Biochemist: The target is a DUF1877 family protein from Micromonosporaceae, possibly just one domain. The site is an acidic surface of helices and loops, with leucines among the charges.

Target: MSAIASLHIVKAADLPEIVGAAGEGLAYEAIDRVGRANGDDYAWSGHVMLNVLTSLDELDIMLASPSLQEASDAINADYDGVTLIDSSAKAFLDRLEPAAYRPADLVDLAELGLDDEETGYAMEDTLTLLRDTIAGLADDEVLLLHIG

Starting antibody Fv: VH: EVQLQESGPSLVKPSQTLSLTCSVTGDSKIYHQWSWIRKFPGNKLEYMGYIRSSGSTNYHPSLKSRISITRDTSKNQYYLQLNSVTTEDTATYYCARLLRDYWGQGTSVTVSS VL: DIVLTQSPATLSVTPGDSVSLSCRASQSVGLGFHWYQQKSHESPRLLIKYVSLLRSGIPSRFSGSGSGTDFTLSINSVETEDFGMYFCQQFKSGIRTFGGGTKLEIK

Co-folded model of the target and the binder:
Amino acid sequence: MSAIASLHIVKAADLPEIVGAAGEGLAYEAIDRVGRANGDDYAWSGHVMLNVLTSLDELDIMLASPSLQEASDAINADYDGVTLIDSSAKAFLDRLEPAAYRPADLVDLAELGLDDEETGYAMEDTLTLLRDTIAGLADDEVLLLHIG
Amino acid sequence: EVQLQESGPSLVKPSQTLSLTCSVTGDSKIYHQWSWIRKFPGNKLEYMGYIRSSGSTNYHPSLKSRISITRDTSKNQYYLQLNSVTTEDTATYYCARLLRDYWGQGTSVTVSS
Amino acid sequence: DIVLTQSPATLSVTPGDSVSLSCRASQSVGLGFHWYQQKSHESPRLLIKYVSLLRSGIPSRFSGSGSGTDFTLSINSVETEDFGMYFCQQFKSGIRTFGGGTKLEIK
Repeated sequence: MSAIASLHIVKAADLPEIVGAAGEGLAYEAIDRVGRANGDDYAWSGHVMLNVLTSLDELDIMLASPSLQEASDAINADYDGVTLIDSSAKAFLDRLEPAAYRPADLVDLAELGLDDEETGYAMEDTLTLLRDTIAGLADDEVLLLHIG
Repeated sequence: EVQLQESGPSLVKPSQTLSLTCSVTGDSKIYHQWSWIRKFPGNKLEYMGYIRSSGSTNYHPSLKSRISITRDTSKNQYYLQLNSVTTEDTATYYCARLLRDYWGQGTSVTVSS
Repeated sequence: DIVLTQSPATLSVTPGDSVSLSCRASQSVGLGFHWYQQKSHESPRLLIKYVSLLRSGIPSRFSGSGSGTDFTLSINSVETEDFGMYFCQQFKSGIRTFGGGTKLEIK
């Protein structure tokens, strides 16, 4: 019962190449070729990341780029679990501060055996990663976040 | 501990507006999302829509012309209005926060002349 | 719109049988896929979140599996308390939908 979250930075200009590759069942290979891995591997279950993204969406913090929906749909048809986040998400940076939240506000995953302290660390690590990655996006870059 | 309770009329005439209230207790955060769901007599569930704490809404496309979900954050209450009802709107109506698995007990509404 | 098609519509079983309930999505939903149970005269309750994560307090005879568009809820050795309605639900990009439901009933 585990999922893995991975983060790649891709150029917006390379999204059509990834979309084209997805049409041939090769999205993963294209992402690996044109993207760069974003730092160290995510240390928590991918379910933590997904729960955080879902909880943020419920708070009107919608990190997925609305202008990239068509590309996102095409990539997800081959490589399930992709979220595309561009520099428009910088509008939310002030709302991605871990201190603003109780851990239970963003993470409800007792099913994974997380105790209260672990839930707190998971929430803090996840928000910090998202905040710092988004803050570092150039205008021509896209964070490709995969959970699978 | 969060608790949700639906209230409103149990009988509404065709062409009228159905108005329901969801009262939320035990929640210290006002920016969470609340959903309205209904169960038809044939045991089908329909997701009707939701409201975020910001006031932004999202509605099922089949209901967009008739539905309104609003809130009063000072009362911690969330409201459903469904205009121009027909007998096909007869259902049990629930308010909920789906992935936190908070549900009201449901309120049965019959649309009948 | 993402359509969820559940099959069978009704599943008649004897307690002790093992069963599988199917849900097919019209397009990929990733891990944003959940199962709910609704027993007679009760509100729905979440059984399984994110395809396969069994909700705390739900018996281990329940399990979920699948990916992409094809998902399965399995009940190993059905008990009398398990009879009722089962709904799949997808949670993709702001629009949420339920499947048409499977009724699990005593044979």

Structural biologist: Every structure and binding verdict here comes from computation rather than experiment. Numbering is sequential along each chain. H: and L: mark the heavy and light chains, and unprefixed residues are the target's.

Biochemist: After H:H32F + L:G32L, does the antibody bind more or less avidly?

Structural biologist: More avidly, the prediction says. In CDR-H1, histidine only grazes E58 and L59, whereas phenylalanine packs against L59 and D105. In CDR-L1, leucine reaches L50, where glycine has no steady contact. Added hydrophobic packing probably helps, though neither mutation is tested alone. This becomes the parent sequence.

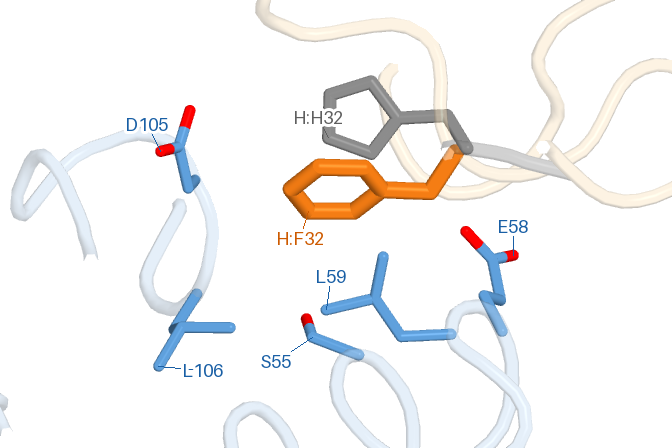
H:H32F near E58, L59 and D105, with the old side chain gray, the new one orange and target residues blue. In every panel, a dashed line is a polar contact in that particular model; the description keeps to bonds found in a majority of the models.

Biochemist: Would L:L31E + L:Y50H + L:S56P + L:K92R make a stronger or weaker candidate?

Structural biologist: Far weaker, as modelled, so the parent sequence stays. No reliable pose emerges. In the parent, L:L31 and L:Y50 cover L50, L:S56 hydrogen-bonds through its backbone to E111, and L:K92 pairs with D80. Glutamate plausibly suits a leucine patch poorly, but the cause is unresolved.

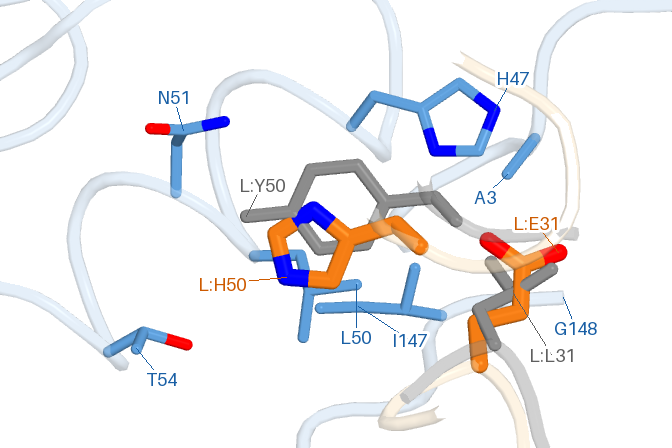
L:Y50H and L:L31E with H47, L50 and N51.

Biochemist: Does H:S53R + H:S54P + L:S28K + L:L54F cost us anything?

Structural biologist: Yes, a great deal of predicted binding, and we drop it. The mutations remove serines that hydrogen-bond to D60 (H:S54) and D80 (L:S28); the other two positions make only glancing contact. Proline might also distort CDR-H2, but the pose is too uncertain to tell.

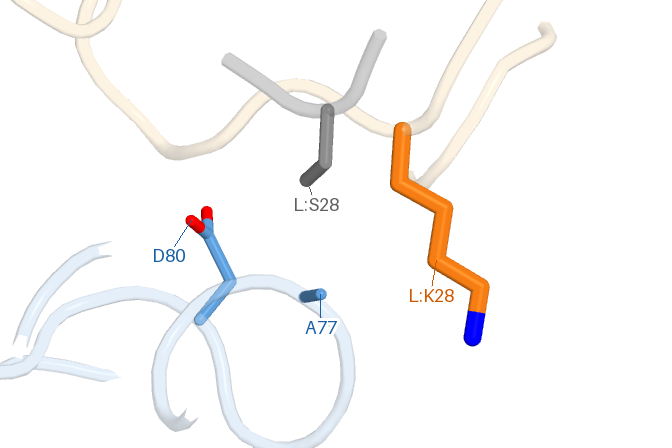
L:S28K with A77 and D80.

Biochemist: True or false: H:Q33F + H:R52S + L:S52D + L:G94R would boost affinity.

Structural biologist: True, predicted affinity rises, giving a new parent sequence. H:F33 keeps glutamine's packing on E58 and adds a backbone hydrogen bond. H:S52 gives up arginine's salt bridges to D57 and D60 but hydrogen-bonds to D60. L:R94 takes over those bridges from CDR-L3, where glycine had no steady contact. L:D52 stays peripheral. The credit can't be divided.

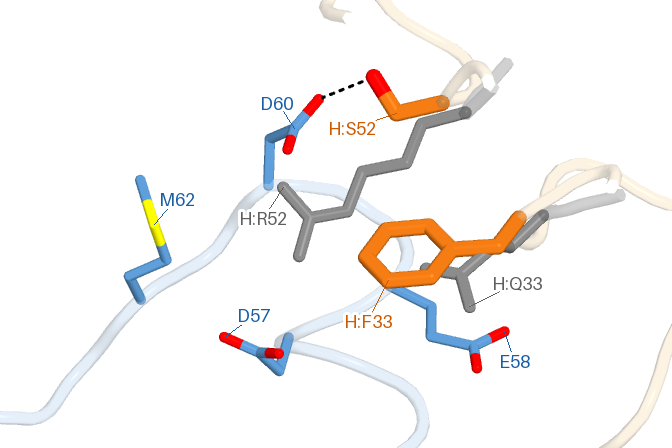
H:R52S and H:Q33F with D57, E58 and D60.

Biochemist: Is L:Y50N + L:R94F harmful or helpful to the complex?

Structural biologist: Roughly neutral in the model, so it isn't adopted. Asparagine trades tyrosine's broad packing and N51 hydrogen bond for a hydrogen bond to H47. Phenylalanine swaps the salt bridges for packing on D57 and M62. L:R55 gains bridges to D108 and E111, which may compensate.

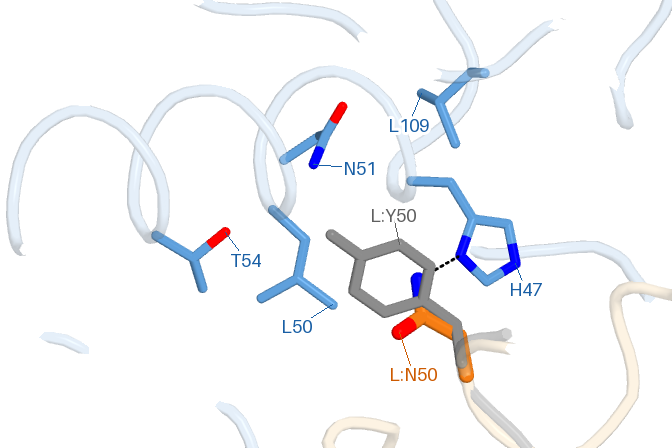
L:Y50N with H47, L50, N51 and L109.

Biochemist: After H:K29R + L:L54M, is binding more or less avid?

Structural biologist: Apparently neither; predicted binding is unchanged, and so is the parent sequence. Lysine just brushes R102. Arginine forms a salt bridge with D105 but crowds the like-charged R102, so attraction and repulsion may cancel. Methionine, like leucine, hardly reaches E111.

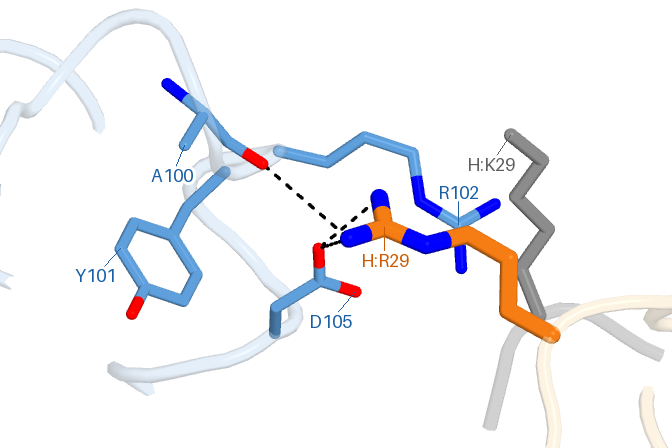
H:K29R with R102 and D105.

Biochemist: Would H:S52Q + H:L99I + L:L31V + L:D52Q be stronger or weaker?

Structural biologist: Much weaker, by prediction, and not kept. H:Q52 loses serine's hydrogen bond to D60, while H:I99 retains the CDR-H3 packing on T54, S55 and E58. L:Q52 remains marginal. The shorter L:V31 scarcely reaches L50, and L:L32 loses it too, suggesting that CDR-L1 loosens. The L:K49 bridge to D108 also breaks.

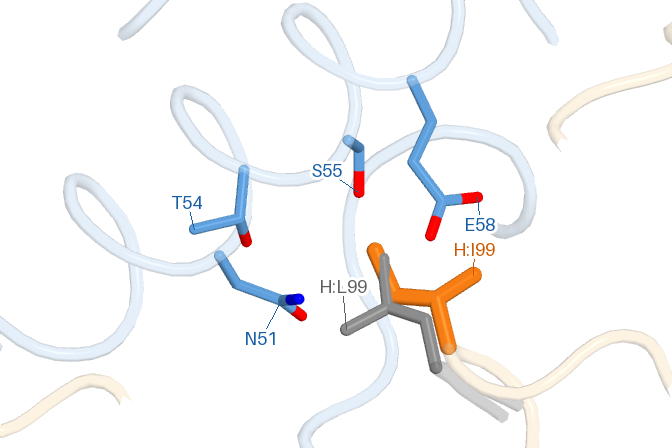
H:L99I with T54, S55 and E58.

Biochemist: Does H:D27A + L:D52N cost us binding?

Structural biologist: No, modelled binding holds, and we stay with the parent sequence. Alanine forfeits the salt bridge to R102, while neighbouring H:S28 gains a hydrogen bond to D105, so that bridge looks dispensable. Asparagine skims M1 and H47 just as aspartate does.

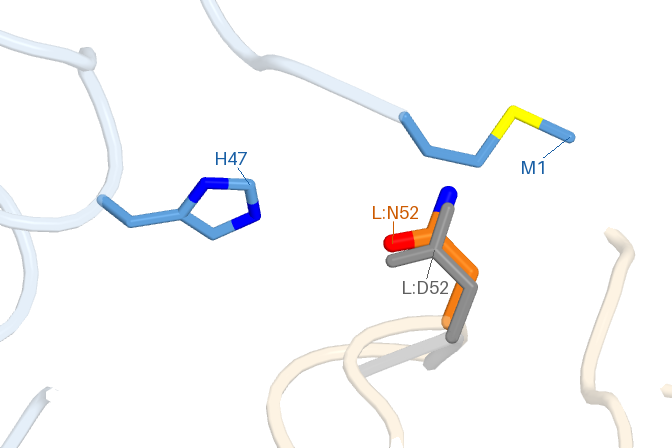
L:D52N with M1 and H47.

Biochemist: True or false: H:S53R + H:S56T would raise affinity.

Structural biologist: False; computed affinity falls, so we discard it. Arginine packs on L59 as serine does, but brings its positive charge near R95. H:F32 loses S55 and E58, and H:F33 its hydrogen bond. Neither residue at H:56 makes steady contact, so arginine is the likelier cause.

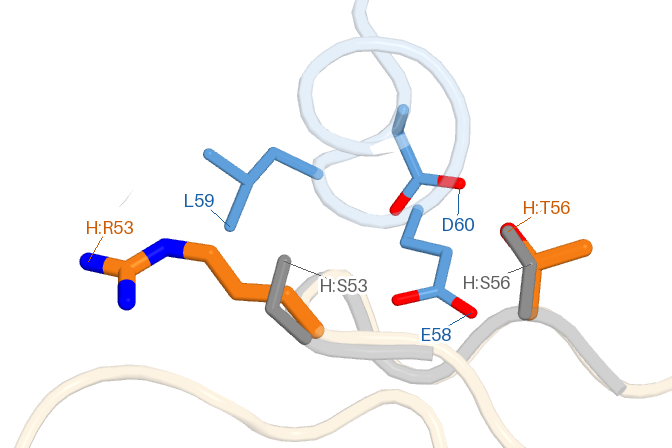
H:S53R and H:S56T with E58, L59 and D60.

Biochemist: Is H:S53G + H:S54N harmful or helpful?

Structural biologist: Neither, the model suggests, so the parent sequence stands. Glycine exchanges packing on L59 for a backbone hydrogen bond with E58. Asparagine keeps serine's bond to D60 and adds backbone bonding and packing. The extra contacts bring no evident gain.

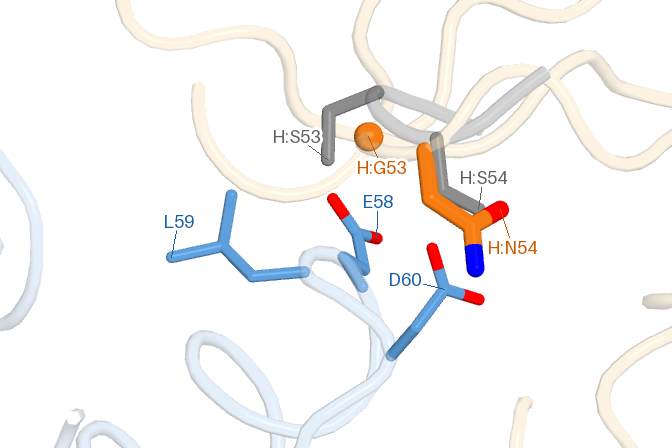
H:S53G and H:S54N with E58, L59 and D60.

Biochemist: After H:F32M + H:F33L + H:L99I + L:F91Y, more avid or less?

Structural biologist: Less avid, as computed, and it is set aside. H:M32 loses the ring's contacts with S55, E58 and D105. H:L33 still packs on E58, without the backbone bond, and this time H:I99 largely withdraws from the helix. L:Y91 keeps T54 and adds a hydrogen bond to E58, apparently too little to offset the lost packing.

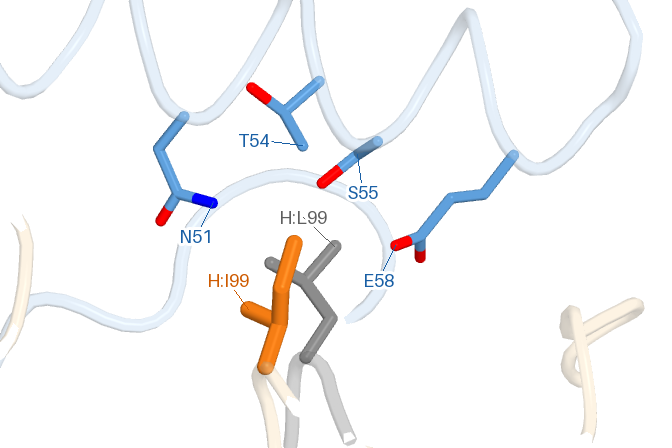
H:L99I with T54, S55 and E58.

Biochemist: Would H:S54L + L:R94Y be a stronger or weaker candidate?

Structural biologist: Neither; it is predicted to be equivalent, and the parent sequence remains. Leucine lacks serine's hydroxyl but packs on D60 and bonds to it through the backbone. Tyrosine lies against D57 and M62, as phenylalanine did, again suggesting that packing can replace the L:R94 salt bridges.

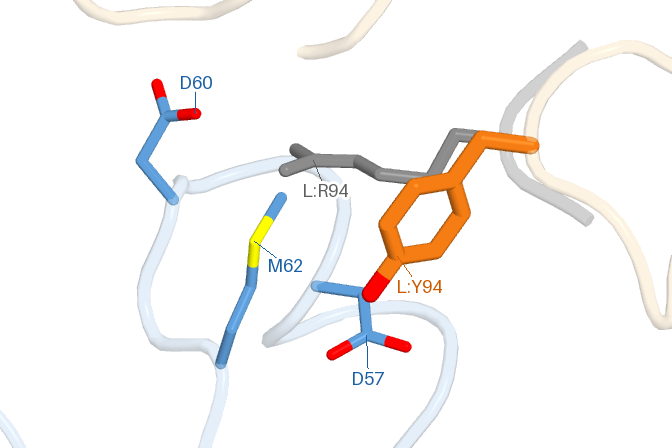
L:R94Y with D57, D60 and M62.

Biochemist: Does H:Y31N + H:F33Y + H:S53K + L:G30Y cost anything?

Structural biologist: Yes, predicted binding drops, so we leave it. L:Y30 replaces glycine's backbone bond to D80 with packing on L50, D80 and G81 and a bond to I147's backbone. H:31 remains marginal and H:K53 keeps L59. However, H:Y33 loses the backbone bond to E58, and H:F32 leaves S55 and E58. That echoes H:S53R, so a long basic residue may fit poorly there.

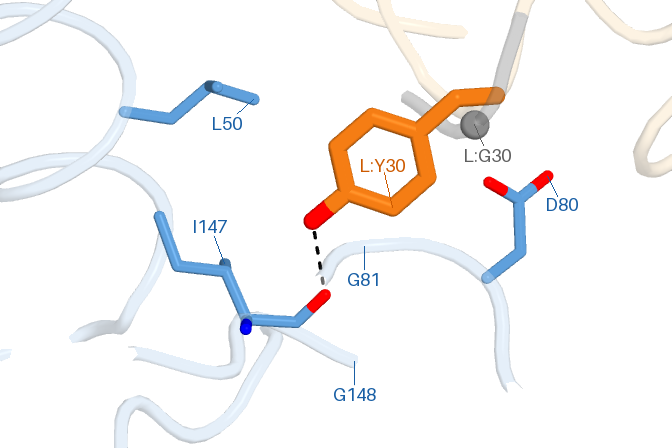
L:G30Y with L50, D80, G81 and I147.

Biochemist: True or false: H:Y31E + H:L99S + L:L31V + L:K49N would improve affinity.

Structural biologist: False; modelled affinity falls sharply, and the parent sequence stays. H:S99 trades leucine's helix packing for a hydrogen bond to E58. Framework L:N49 cannot keep lysine's salt bridges to D108 and E111. With L:V31, both it and L:L32 again lose their hold on L50. H:E31 only grazes the acidic surface, as tyrosine does. Any of these losses could matter.

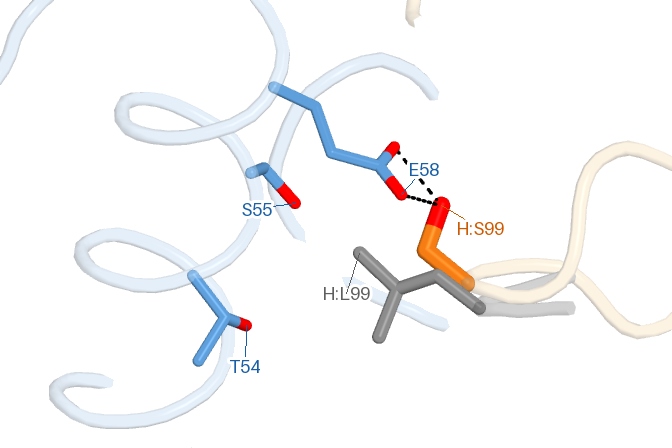
H:L99S with T54, S55 and E58.

Biochemist: Is H:Y31R + L:R55Y harmful or helpful?

Structural biologist: Harmful, according to the prediction, and not carried forward. Both positions start with slight contact. H:R31 now packs on Y101 and forms a salt bridge with D105, while L:Y55 packs on E111. But H:F32 loses S55, E58 and D105, which probably outweighs those gains.

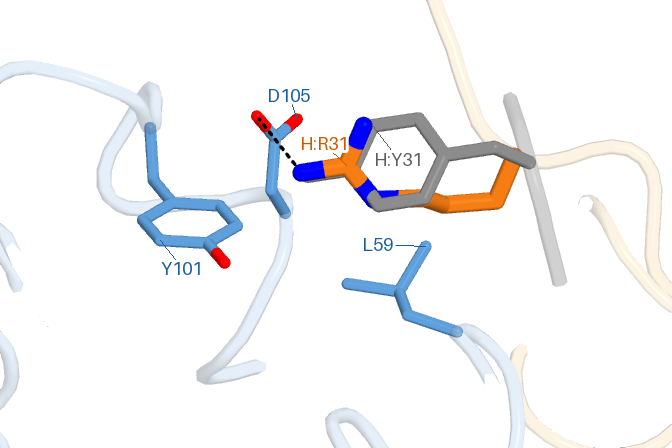
H:Y31R with L59, Y101 and D105.

Biochemist: Which design comes out best overall?

Structural biologist: The one carrying H:H32F + H:Q33F + H:R52S + L:G32L + L:S52D + L:G94R. It is predicted to bind far better than the start, with a confidently modelled interface.

Final Fv: VH: EVQLQESGPSLVKPSQTLSLTCSVTGDSKIYFFWSWIRKFPGNKLEYMGYISSSGSTNYHPSLKSRISITRDTSKNQYYLQLNSVTTEDTATYYCARLLRDYWGQGTSVTVSS VL: DIVLTQSPATLSVTPGDSVSLSCRASQSVGLLFHWYQQKSHESPRLLIKYVDLLRSGIPSRFSGSGSGTDFTLSINSVETEDFGMYFCQQFKSRIRTFGGGTKLEIK

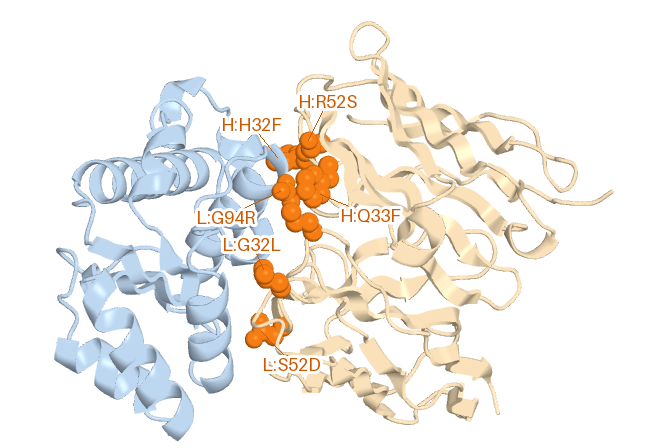
The whole final complex, target pale blue and antibody pale orange, with side chains that differ from the start as orange spheres.

Biochemist: So what does this target want from a binder?

Structural biologist: The predictions favor hydrophobic packing along the helix from L50 to E58: phenylalanines at H:32 and H:33, leucine at H:99, and leucines at L:31 and L:32 over L50. Around that core, they favor small polar residues toward D60 and D80, such as H:S52 and L:S28, and lysine at L:49 toward D108 and E111. Most of these preferences are inferred from combined mutations.

There is latitude elsewhere. L:94 accepts arginine or an aromatic ring, H:54 asparagine or leucine, L:50 tyrosine or asparagine, and H:27 needs no charge. Avoid long basic residues at H:53, valine or glutamate at L:31, and changes that pull H:F32 away from E58. Even on this acidic surface, a new salt bridge does not seem to repay lost central packing.